# Side-chain swaps in a minibinder against a CREG-like protein

The target is a CREG-like beta-barrel domain-containing protein from Alphaproteobacteria.

Target sequence: MTNPIRPTDDDARALARTLLAQARFAALATIDPSGAPLVTRIAFGLCPAGQPISLMSGLAQHSQNLATNPACSLLVGEPGPKGDPLTHPRLSLVGRAQFLDNQSEAHKELAAHYLRSHPKSKLYIGFADFSFVRFSVHQSHLNGGFGKAFNLTSNDLALPS

Starting binder sequence: GVEEMVEAFEKNPEEKAEVFKEAIDKLRERLGKMDVLDQLEEAVENGKAEDVEVLLELLFELGSQEEVPRARQIGEAVKEVFGDPDFLKKLFSN

Modelled complex:
């Protein structure tokens, strides 16, 4: 039996925003040159405006996939250590990736913000092959656990327009 | 793995710094100039075991992307240099 989609409410918005704010990594789905899916773990954070971002090496397969096909999806929210993992809250984000020029002022400003929550990245954030990616999100699906499923808008997630 | 190498380094950073620098030089010889190798050498020279751990983990992760030709080259070099019996003997023995 499928989980019915519920009307969005304040508890769903709060849960989804908490998942985004607390995440330090995510699963990323990309499309390789053959059209096959690849899922990898990536670093995850929010820019000051609340948009999802990641710091990626250009040597990673997922970075090369995104360079040729920016369509992607993210899964945020790791299962806890107890209970059935399929009942634990998680958020799927469907969207597109956009790489920043790592020589730009915008990149430098984002780096300063990012290091507050990812301090160990200071060792490699300045490497020539590392760049920030911003994710524009056009669909999101919250599984709140225990049959609670919601489709959330960018407004619901407090994402910038 | 990386944890064991960092533990060995941390027990005697000054002595083990030369062991790591030798390995880094071999990696540079095979791979050319790399930001991660330069930063790793600096961390090793300064005895910063936590930084060495982060940079070694990064280096191994970069080499794990076997479908990317440059990453495969990194992975092969990393496996050969850090798997070398002489390196392991110098790192893990007195």
């Amino acid at each position: 039996m499928t989980n019915p989609i519920r009307p969005t409410d304040d508890d769903a918005r709060a849960l989804a925003r908490t998942l985004l704010a607390q995440a330090r990594f995510a699963a990323l789905a990309t499309i390789d040159p053959s059209g096959a899916p690849l899922v990898t773990r990536i670093a995850f954070g929010l820019c000051p405006a609340g948009q999802p971002i990641s710091l990626m090496s250009g040597l990673a397969q997922h970075s090369q996939n995104l360079a040729t096909n920016p369509a992607c999806s993210l899964l945020v929210g790791e299962p806890g250590p107890k209970g059935d993992p399929l009942t634990h809250p998680r958020l799927s984000l469907v969207g597109r990736a956009q790489f920043l020029d790592n020589q730009s002022e915008a990149h430098k400003e984002l780096a300063a913000h990012y290091l507050r929550s990812h301090p160990k990245s200071k060792l490699y954030i300045g490497f020539a092959d590392f760049s920030f990616v911003r994710f524009s999100v056009h669909q999101s699906h919250l599984n709140g656990g225990f049959g609670k499923a919601f489709n959330l808008t960018s407004n619901d997630l407090a994402l910038p327009s | 793995g990386v944890e064991e190498m960092v533990e060995a380094f941390e027990k005697n950073p000054e002595e083990k710094a030369e062991v790591f620098k030798e390995a880094i030089d071999k990696l540079r010889e095979r791979l050319g100039k790399m930001d991660v190798l330069d930063q790793l050498e600096e961390a090793v020279e300064n005895g910063k075991a936590e930084d060495v751990e982060v940079l070694l983990e990064l280096l191994f992760e970069l080499g794990s992307q076997e479908e990317v030709p440059r990453a495969r080259q990194i992975g092969e070099a990393v496996k050969e240099v850090f798997g070398d019996p002489d390196f392991l003997k110098k790192l893990f023995s007195n």

All structures and binding effects here are predicted by computation, not measured in a laboratory.

## Methionine for Ile74, leucine for Phe82

What happens with methionine in place of Ile74 and leucine in place of Phe82, both in the binder's helix 5? The variant ranks higher than the start and becomes the template for further swaps.

Binder residue 74 only grazes target Leu59 before and after, and residue 82 has no lasting contact in either form. The binder's Val68 newly rests against target Leu59, so the benefit may be indirect, and neither swap can be credited alone.

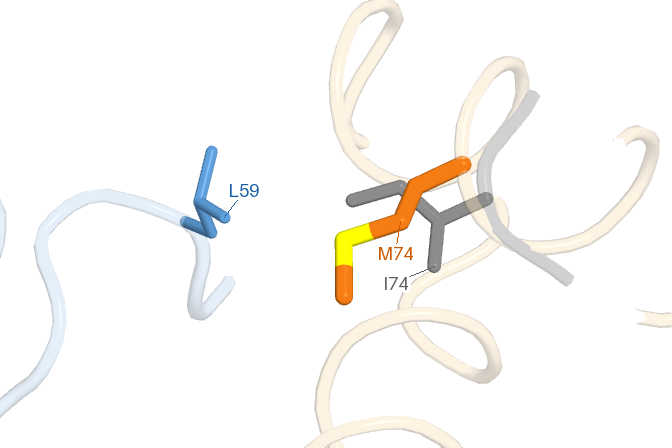
Methionine in place of Ile74 near target Leu59, with the old side chain gray, the new one orange and the target residue blue. Throughout, dashed lines are the polar contacts of just the one model drawn; the text follows the consensus of the predictions, so the two can differ.

## Isoleucine for Val36, asparagine for Glu67

How does the binder fare with isoleucine in place of Val36, in helix 3, and asparagine in place of Glu67, in the loop after helix 4? The pair is predicted to strengthen binding, and both swaps enter the template.

The contacts stay the same: residue 36 lies against target Phe127, and residue 67 brushes target Gln61. Isoleucine's extra carbon may cover the aromatic ring better.

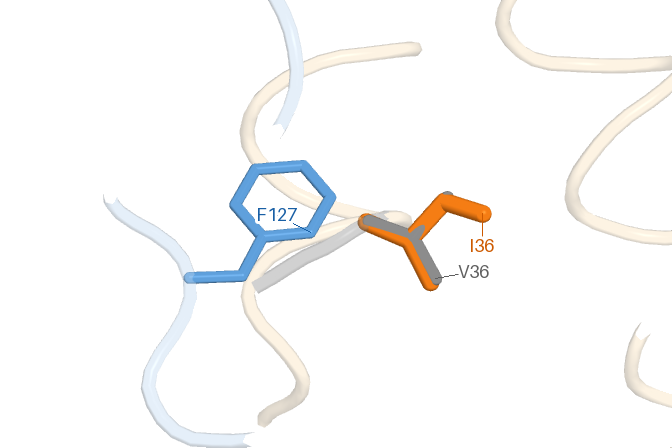
Isoleucine in place of Val36, with target Phe127.

## Isoleucine for Glu50, tryptophan for Leu55

What if helix 4 carries isoleucine in place of Glu50 and tryptophan in place of Leu55? This variant ranks far lower, so the template stands.

Beforehand, the binder's Glu50 skims target Lys120 and its Leu55 sits against target Leu123. The variant cannot be placed reliably on the target, leaving no new contacts to interpret. Crowding by the large indole ring is only a guess.

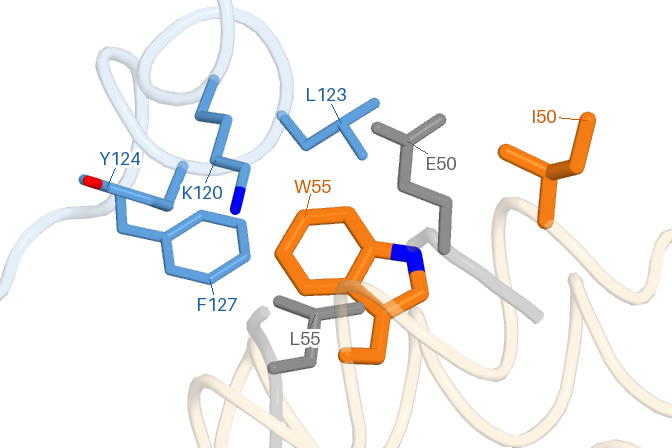
Tryptophan in place of Leu55 and isoleucine in place of Glu50, with target Lys120, Leu123, Tyr124 and Phe127.

## Isoleucine for Leu58, glutamine for Val68

And isoleucine in place of Leu58, in helix 4, with glutamine in place of Val68, in the loop? The calculation strongly disfavors them.

Residue 58 keeps target Tyr124 but loses Phe130, perhaps because isoleucine branches closer to the backbone. The binder's Gln68 hydrogen-bonds to target Gln64 but gives up valine's packing against target Leu59 and Gln61. Although its neighbor Asn67 now leans on target Gln61, the lost nonpolar contact seems to outweigh the gains.

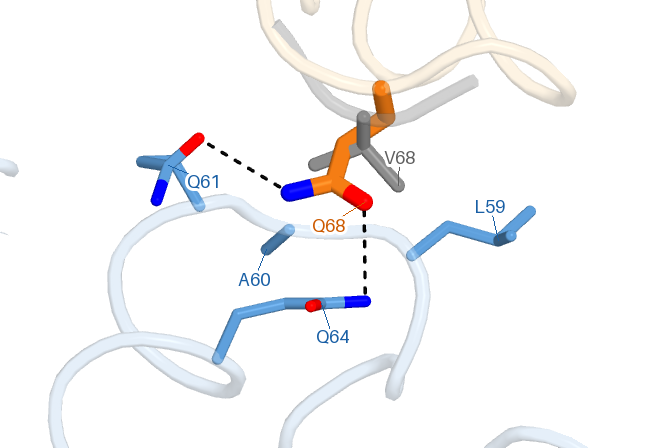
Glutamine in place of Val68, with target Leu59, Ala60, Gln61 and Gln64.

## Asparagine for Ile36, threonine for Leu55

What do two polar swaps do, asparagine in place of Ile36 and threonine in place of Leu55? Together they are predicted to weaken binding.

Residue 36 still meets target Phe127, but the shorter residue 55 hardly reaches target Leu123. New contacts from binder Leu58 to target Phe127 and binder Leu62 to target Ser57 do not compensate. Polar groups are probably poor partners for this greasy patch.

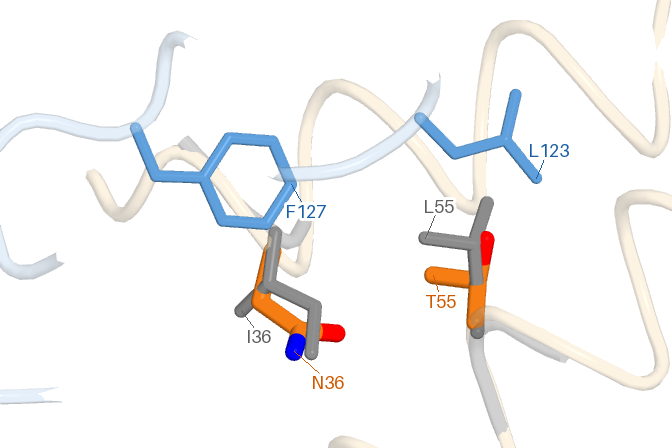
Asparagine in place of Ile36 and threonine in place of Leu55, with target Leu123 and Phe127.

## Isoleucine for Ala43, histidine for Gln65

Where does a variant land with isoleucine in place of Ala43, in helix 3, and histidine in place of Gln65, in the loop? It is superior by the score and becomes the template.

Isoleucine reaches target Leu123, where alanine makes no consistent contact. Histidine does what glutamine does, resting on target Ala60 and hydrogen-bonding to the backbone of target Gln61. The binder's Gln39 also gains a hydrogen bond to the backbone of target Leu123. The new contacts point to helix 3, though the swaps are not tested separately.

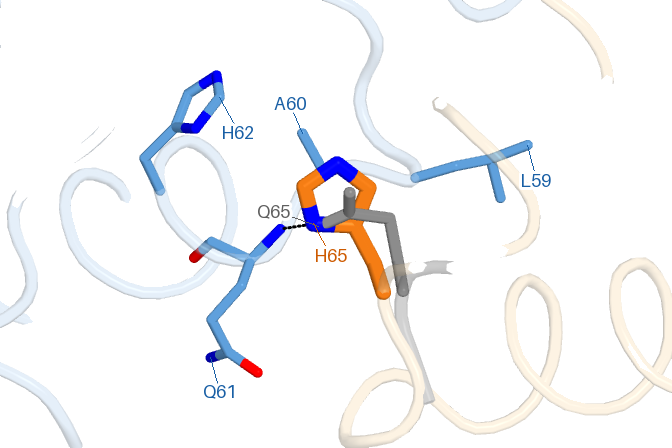
Histidine in place of Gln65, with target Leu59, Ala60, Gln61 and His62.

## Methionine for Asp35, leucine for Gln39

What comes of making helix 3 greasier, with methionine in place of Asp35 and leucine in place of Gln39? The variant ranks lower.

Both positions still touch target Phe127, and the leucine also presses on target Leu123. Neither side chain, however, replaces the hydrogen bonds to the target backbone, from residue 35 to Ala128 and from residue 39 to Leu123. Those directional bonds may help position the helix.

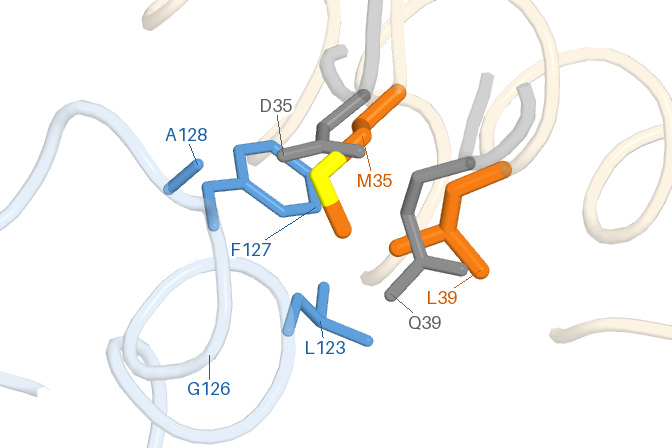
Methionine in place of Asp35 and leucine in place of Gln39, with target Leu123, Gly126, Phe127 and Ala128.

## Tryptophan for Leu58, tyrosine for Asn67

How about two aromatics, tryptophan in place of Leu58 and tyrosine in place of Asn67? The result is inferior by the score.

Tryptophan meets target Tyr124 and Phe130 just as leucine does, and residue 67 still only brushes target Gln61. The added bulk finds no new partner, and the contacts do not explain the decline.

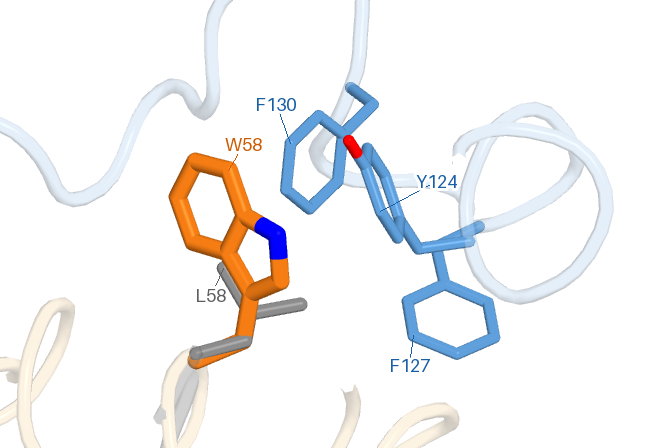
Tryptophan in place of Leu58, with target Tyr124, Phe127 and Phe130.

## Asparagine for Asp35, leucine for Ala71

What follows from asparagine in place of Asp35, plus leucine in place of Ala71 in helix 5? Binding is predicted to weaken greatly.

Asparagine removes a negative charge near target Asp129 and stays on target Phe127, but loses the bond to target Ala128. Leucine settles against target Leu59, which alanine only skims. Meanwhile binder Gln39 loses its backbone bond, binder Val54 leaves target Tyr124, and binder Leu62 leaves target Leu59. Such scattered losses suggest that the whole binder shifts.

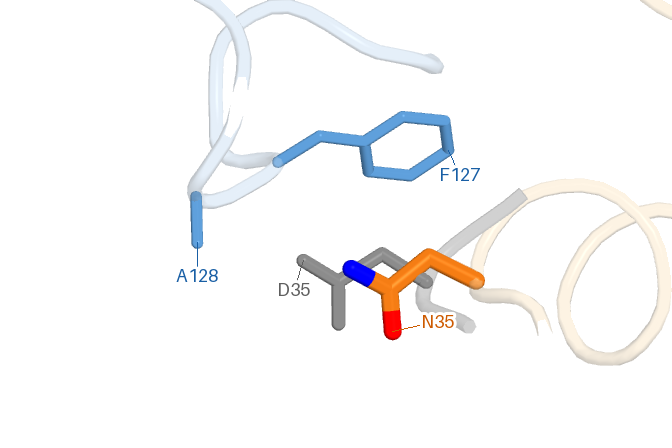
Asparagine in place of Asp35, with target Phe127 and Ala128.

## Tryptophan for Asp35, isoleucine for Gln39

How does helix 3 take tryptophan in place of Asp35 and isoleucine in place of Gln39? The variant ranks far lower than the template.

Both side chains keep contact with target Phe127, but the backbone bonds to target Ala128 and Leu123 disappear again. Covering the ring is apparently no substitute for them.

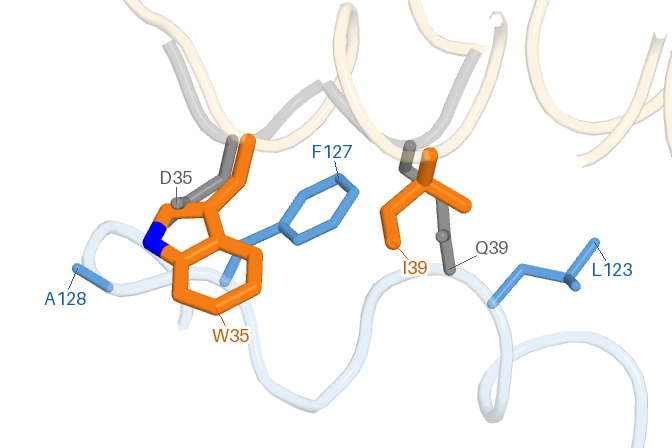
Tryptophan in place of Asp35 and isoleucine in place of Gln39, with target Leu123, Phe127 and Ala128.

## Alanine for Val54 and Met74

What does trimming do, with alanine in place of both Val54 and Met74? This variant is heavily disfavored by the calculation.

From helix 4, valine nestles among target Lys120, Leu123 and Tyr124, whereas alanine scarcely reaches Leu123. Residue 74 loses only a glancing touch on target Leu59, so the gap at 54 is the likelier cause.

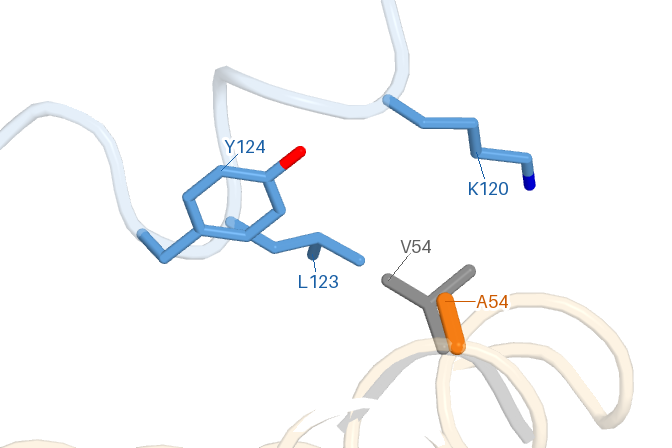
Alanine in place of Val54, with target Lys120, Leu123 and Tyr124.

## Lysine for Ala8, alanine for Val68

What about lysine in place of Ala8, in helix 1, with alanine in place of Val68? These swaps are predicted to weaken binding.

Residue 8 has no regular target partner either way. The new alanine touches target Gln61 and bonds to it through its own backbone, but no longer packs against target Leu59 or Gln64. Binder Leu62 also slips off target Leu59, so uncovering that leucine plausibly contributes.

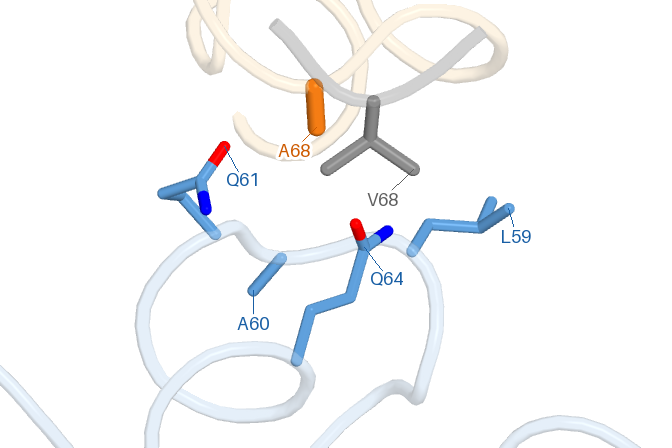
Alanine in place of Val68, with target Leu59, Ala60, Gln61 and Gln64.

## Glutamate for His65, serine for Asn67

How does the loop respond to glutamate in place of His65 and serine in place of Asn67? The calculation disfavors the pair.

Glutamate keeps neither histidine's contact with target Ala60 nor its bond to the backbone of target Gln61, perhaps because a carboxylate prefers water. Serine grazes target Gln61 as asparagine does, so suspicion falls on position 65.

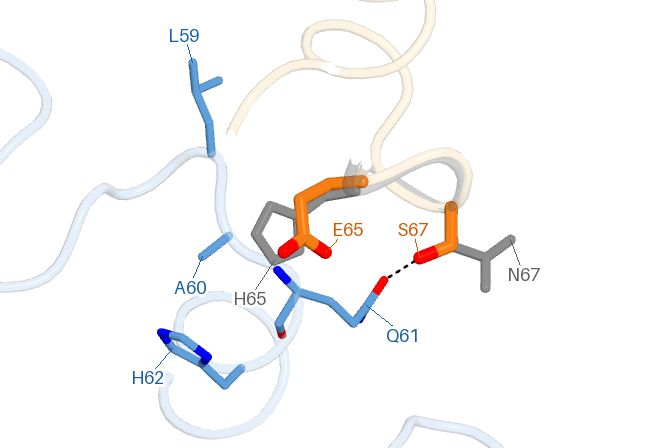
Glutamate in place of His65 and serine in place of Asn67, with target Leu59, Ala60, Gln61 and His62.

## Lysine for Glu14, aspartate for Asn67

What is the effect of altering charges, with lysine in place of Glu14, in helix 2, and aspartate in place of Asn67? The variant ranks about level, and the template is kept.

Residue 14 has no persistent contact in either form, and residue 67 stays at the fringe of target Gln61. Such peripheral positions seem to tolerate these charges.

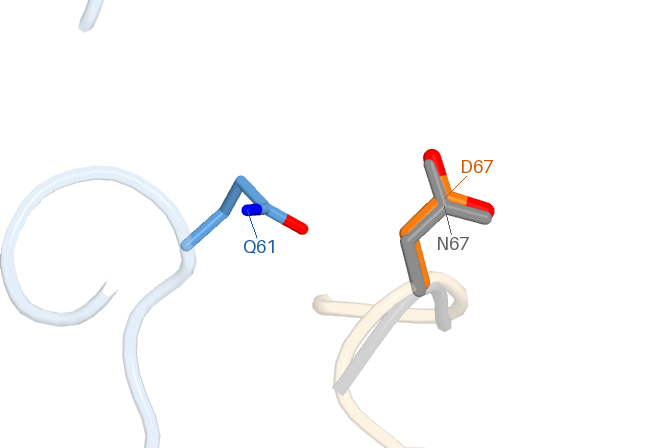
Aspartate in place of Asn67, with target Gln61.

## Lysine for Gln39, aspartate for Val68

And if the charges are lysine in place of Gln39 and aspartate in place of Val68? That variant is far inferior by the score.

Lysine stays on target Phe127 but loses the backbone bond to target Leu123. Aspartate trades all of valine's packing for a hydrogen bond to target Gln64. The loop appears to rearrange: binder His65 gains target Leu59 but loses its bond to target Gln61, which now bonds to binder Asn67.

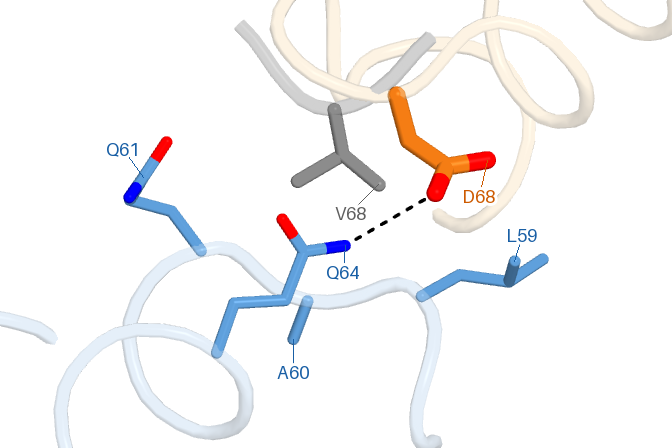
Aspartate in place of Val68, with target Leu59, Ala60, Gln61 and Gln64.

## Tryptophan for Ile36, alanine for Val68

What if one side chain grows and another shrinks, with tryptophan in place of Ile36 and alanine in place of Val68? The combination is predicted to weaken binding sharply.

Tryptophan keeps target Phe127, adds Phe130 and hydrogen-bonds to Asp129, while binder Leu62 gains target Ser57 and Ala60. Yet alanine retains only target Gln61, and binder Val54 loses target Tyr124. The large ring may win its contacts at the expense of the fit elsewhere.

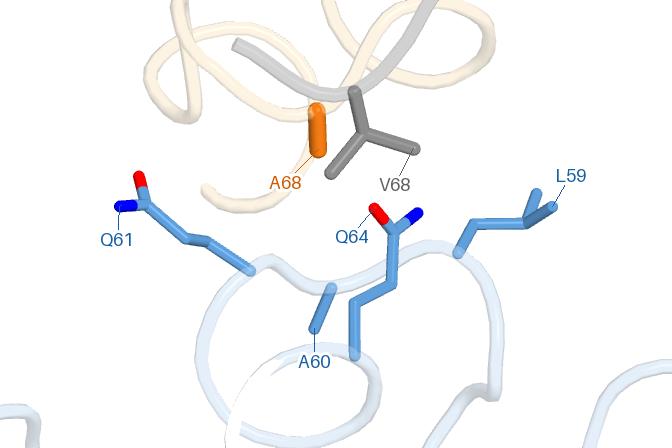
Alanine in place of Val68, with target Leu59, Ala60, Gln61 and Gln64.

## Lysine for Gln39, alanine for Val68

How does lysine in place of Gln39 combine with alanine in place of Val68? The variant ranks lower.

Lysine again touches target Phe127 without bonding to target Leu123. Alanine only skims valine's partners, and binder Leu62 loses target Leu59. The same lysine paired with aspartate fares worse, suggesting that a negative charge at 68 costs more than a small side chain.

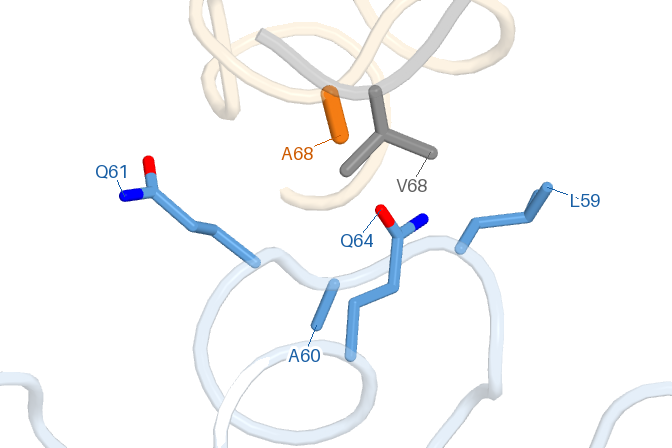
Alanine in place of Val68, with target Leu59, Ala60, Gln61 and Gln64.

## The final template and what the target wants

The best design carries Ile36, Ile43, His65, Asn67, Met74 and Leu82, and it ranks far higher than the start, with a confidently predicted interface.

Final binder sequence: GVEEMVEAFEKNPEEKAEVFKEAIDKLRERLGKMDILDQLEEIVENGKAEDVEVLLELLFELGSHENVPRARQMGEAVKEVLGDPDFLKKLFSN

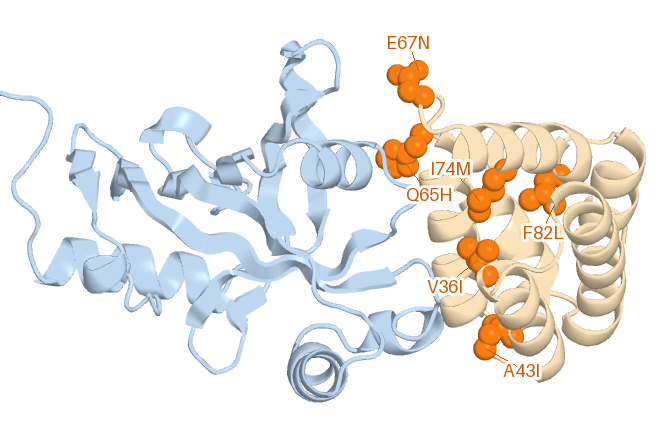
The final complex, with the target pale blue, the binder pale orange and the side chains that differ from the start as orange spheres.

Because the swaps come in pairs, preferences at single positions are inferences. The predictions favor medium-sized aliphatic side chains on the target's nonpolar patches: binder Ile36 on target Phe127, Ile43 on target Leu123, Val54 among target Lys120, Leu123 and Tyr124, Leu58 on target Tyr124 and Phe130, and Val68 against target Leu59, Gln61 and Gln64. The binder's Asp51 also rests on target Leu123, and its Leu62 and Arg70 on target Leu59, though none is varied.

The calculation also favors binder side chains that hydrogen-bond to the target backbone: Asp35 to target Ala128, despite the nearby like charge, Gln39 to target Leu123, and His65 to target Gln61. It disfavors variants that give up those bonds, shrink residue 54 or 68, make residue 36, 55 or 68 polar, or put tryptophan at 35, 36, 55 or 58.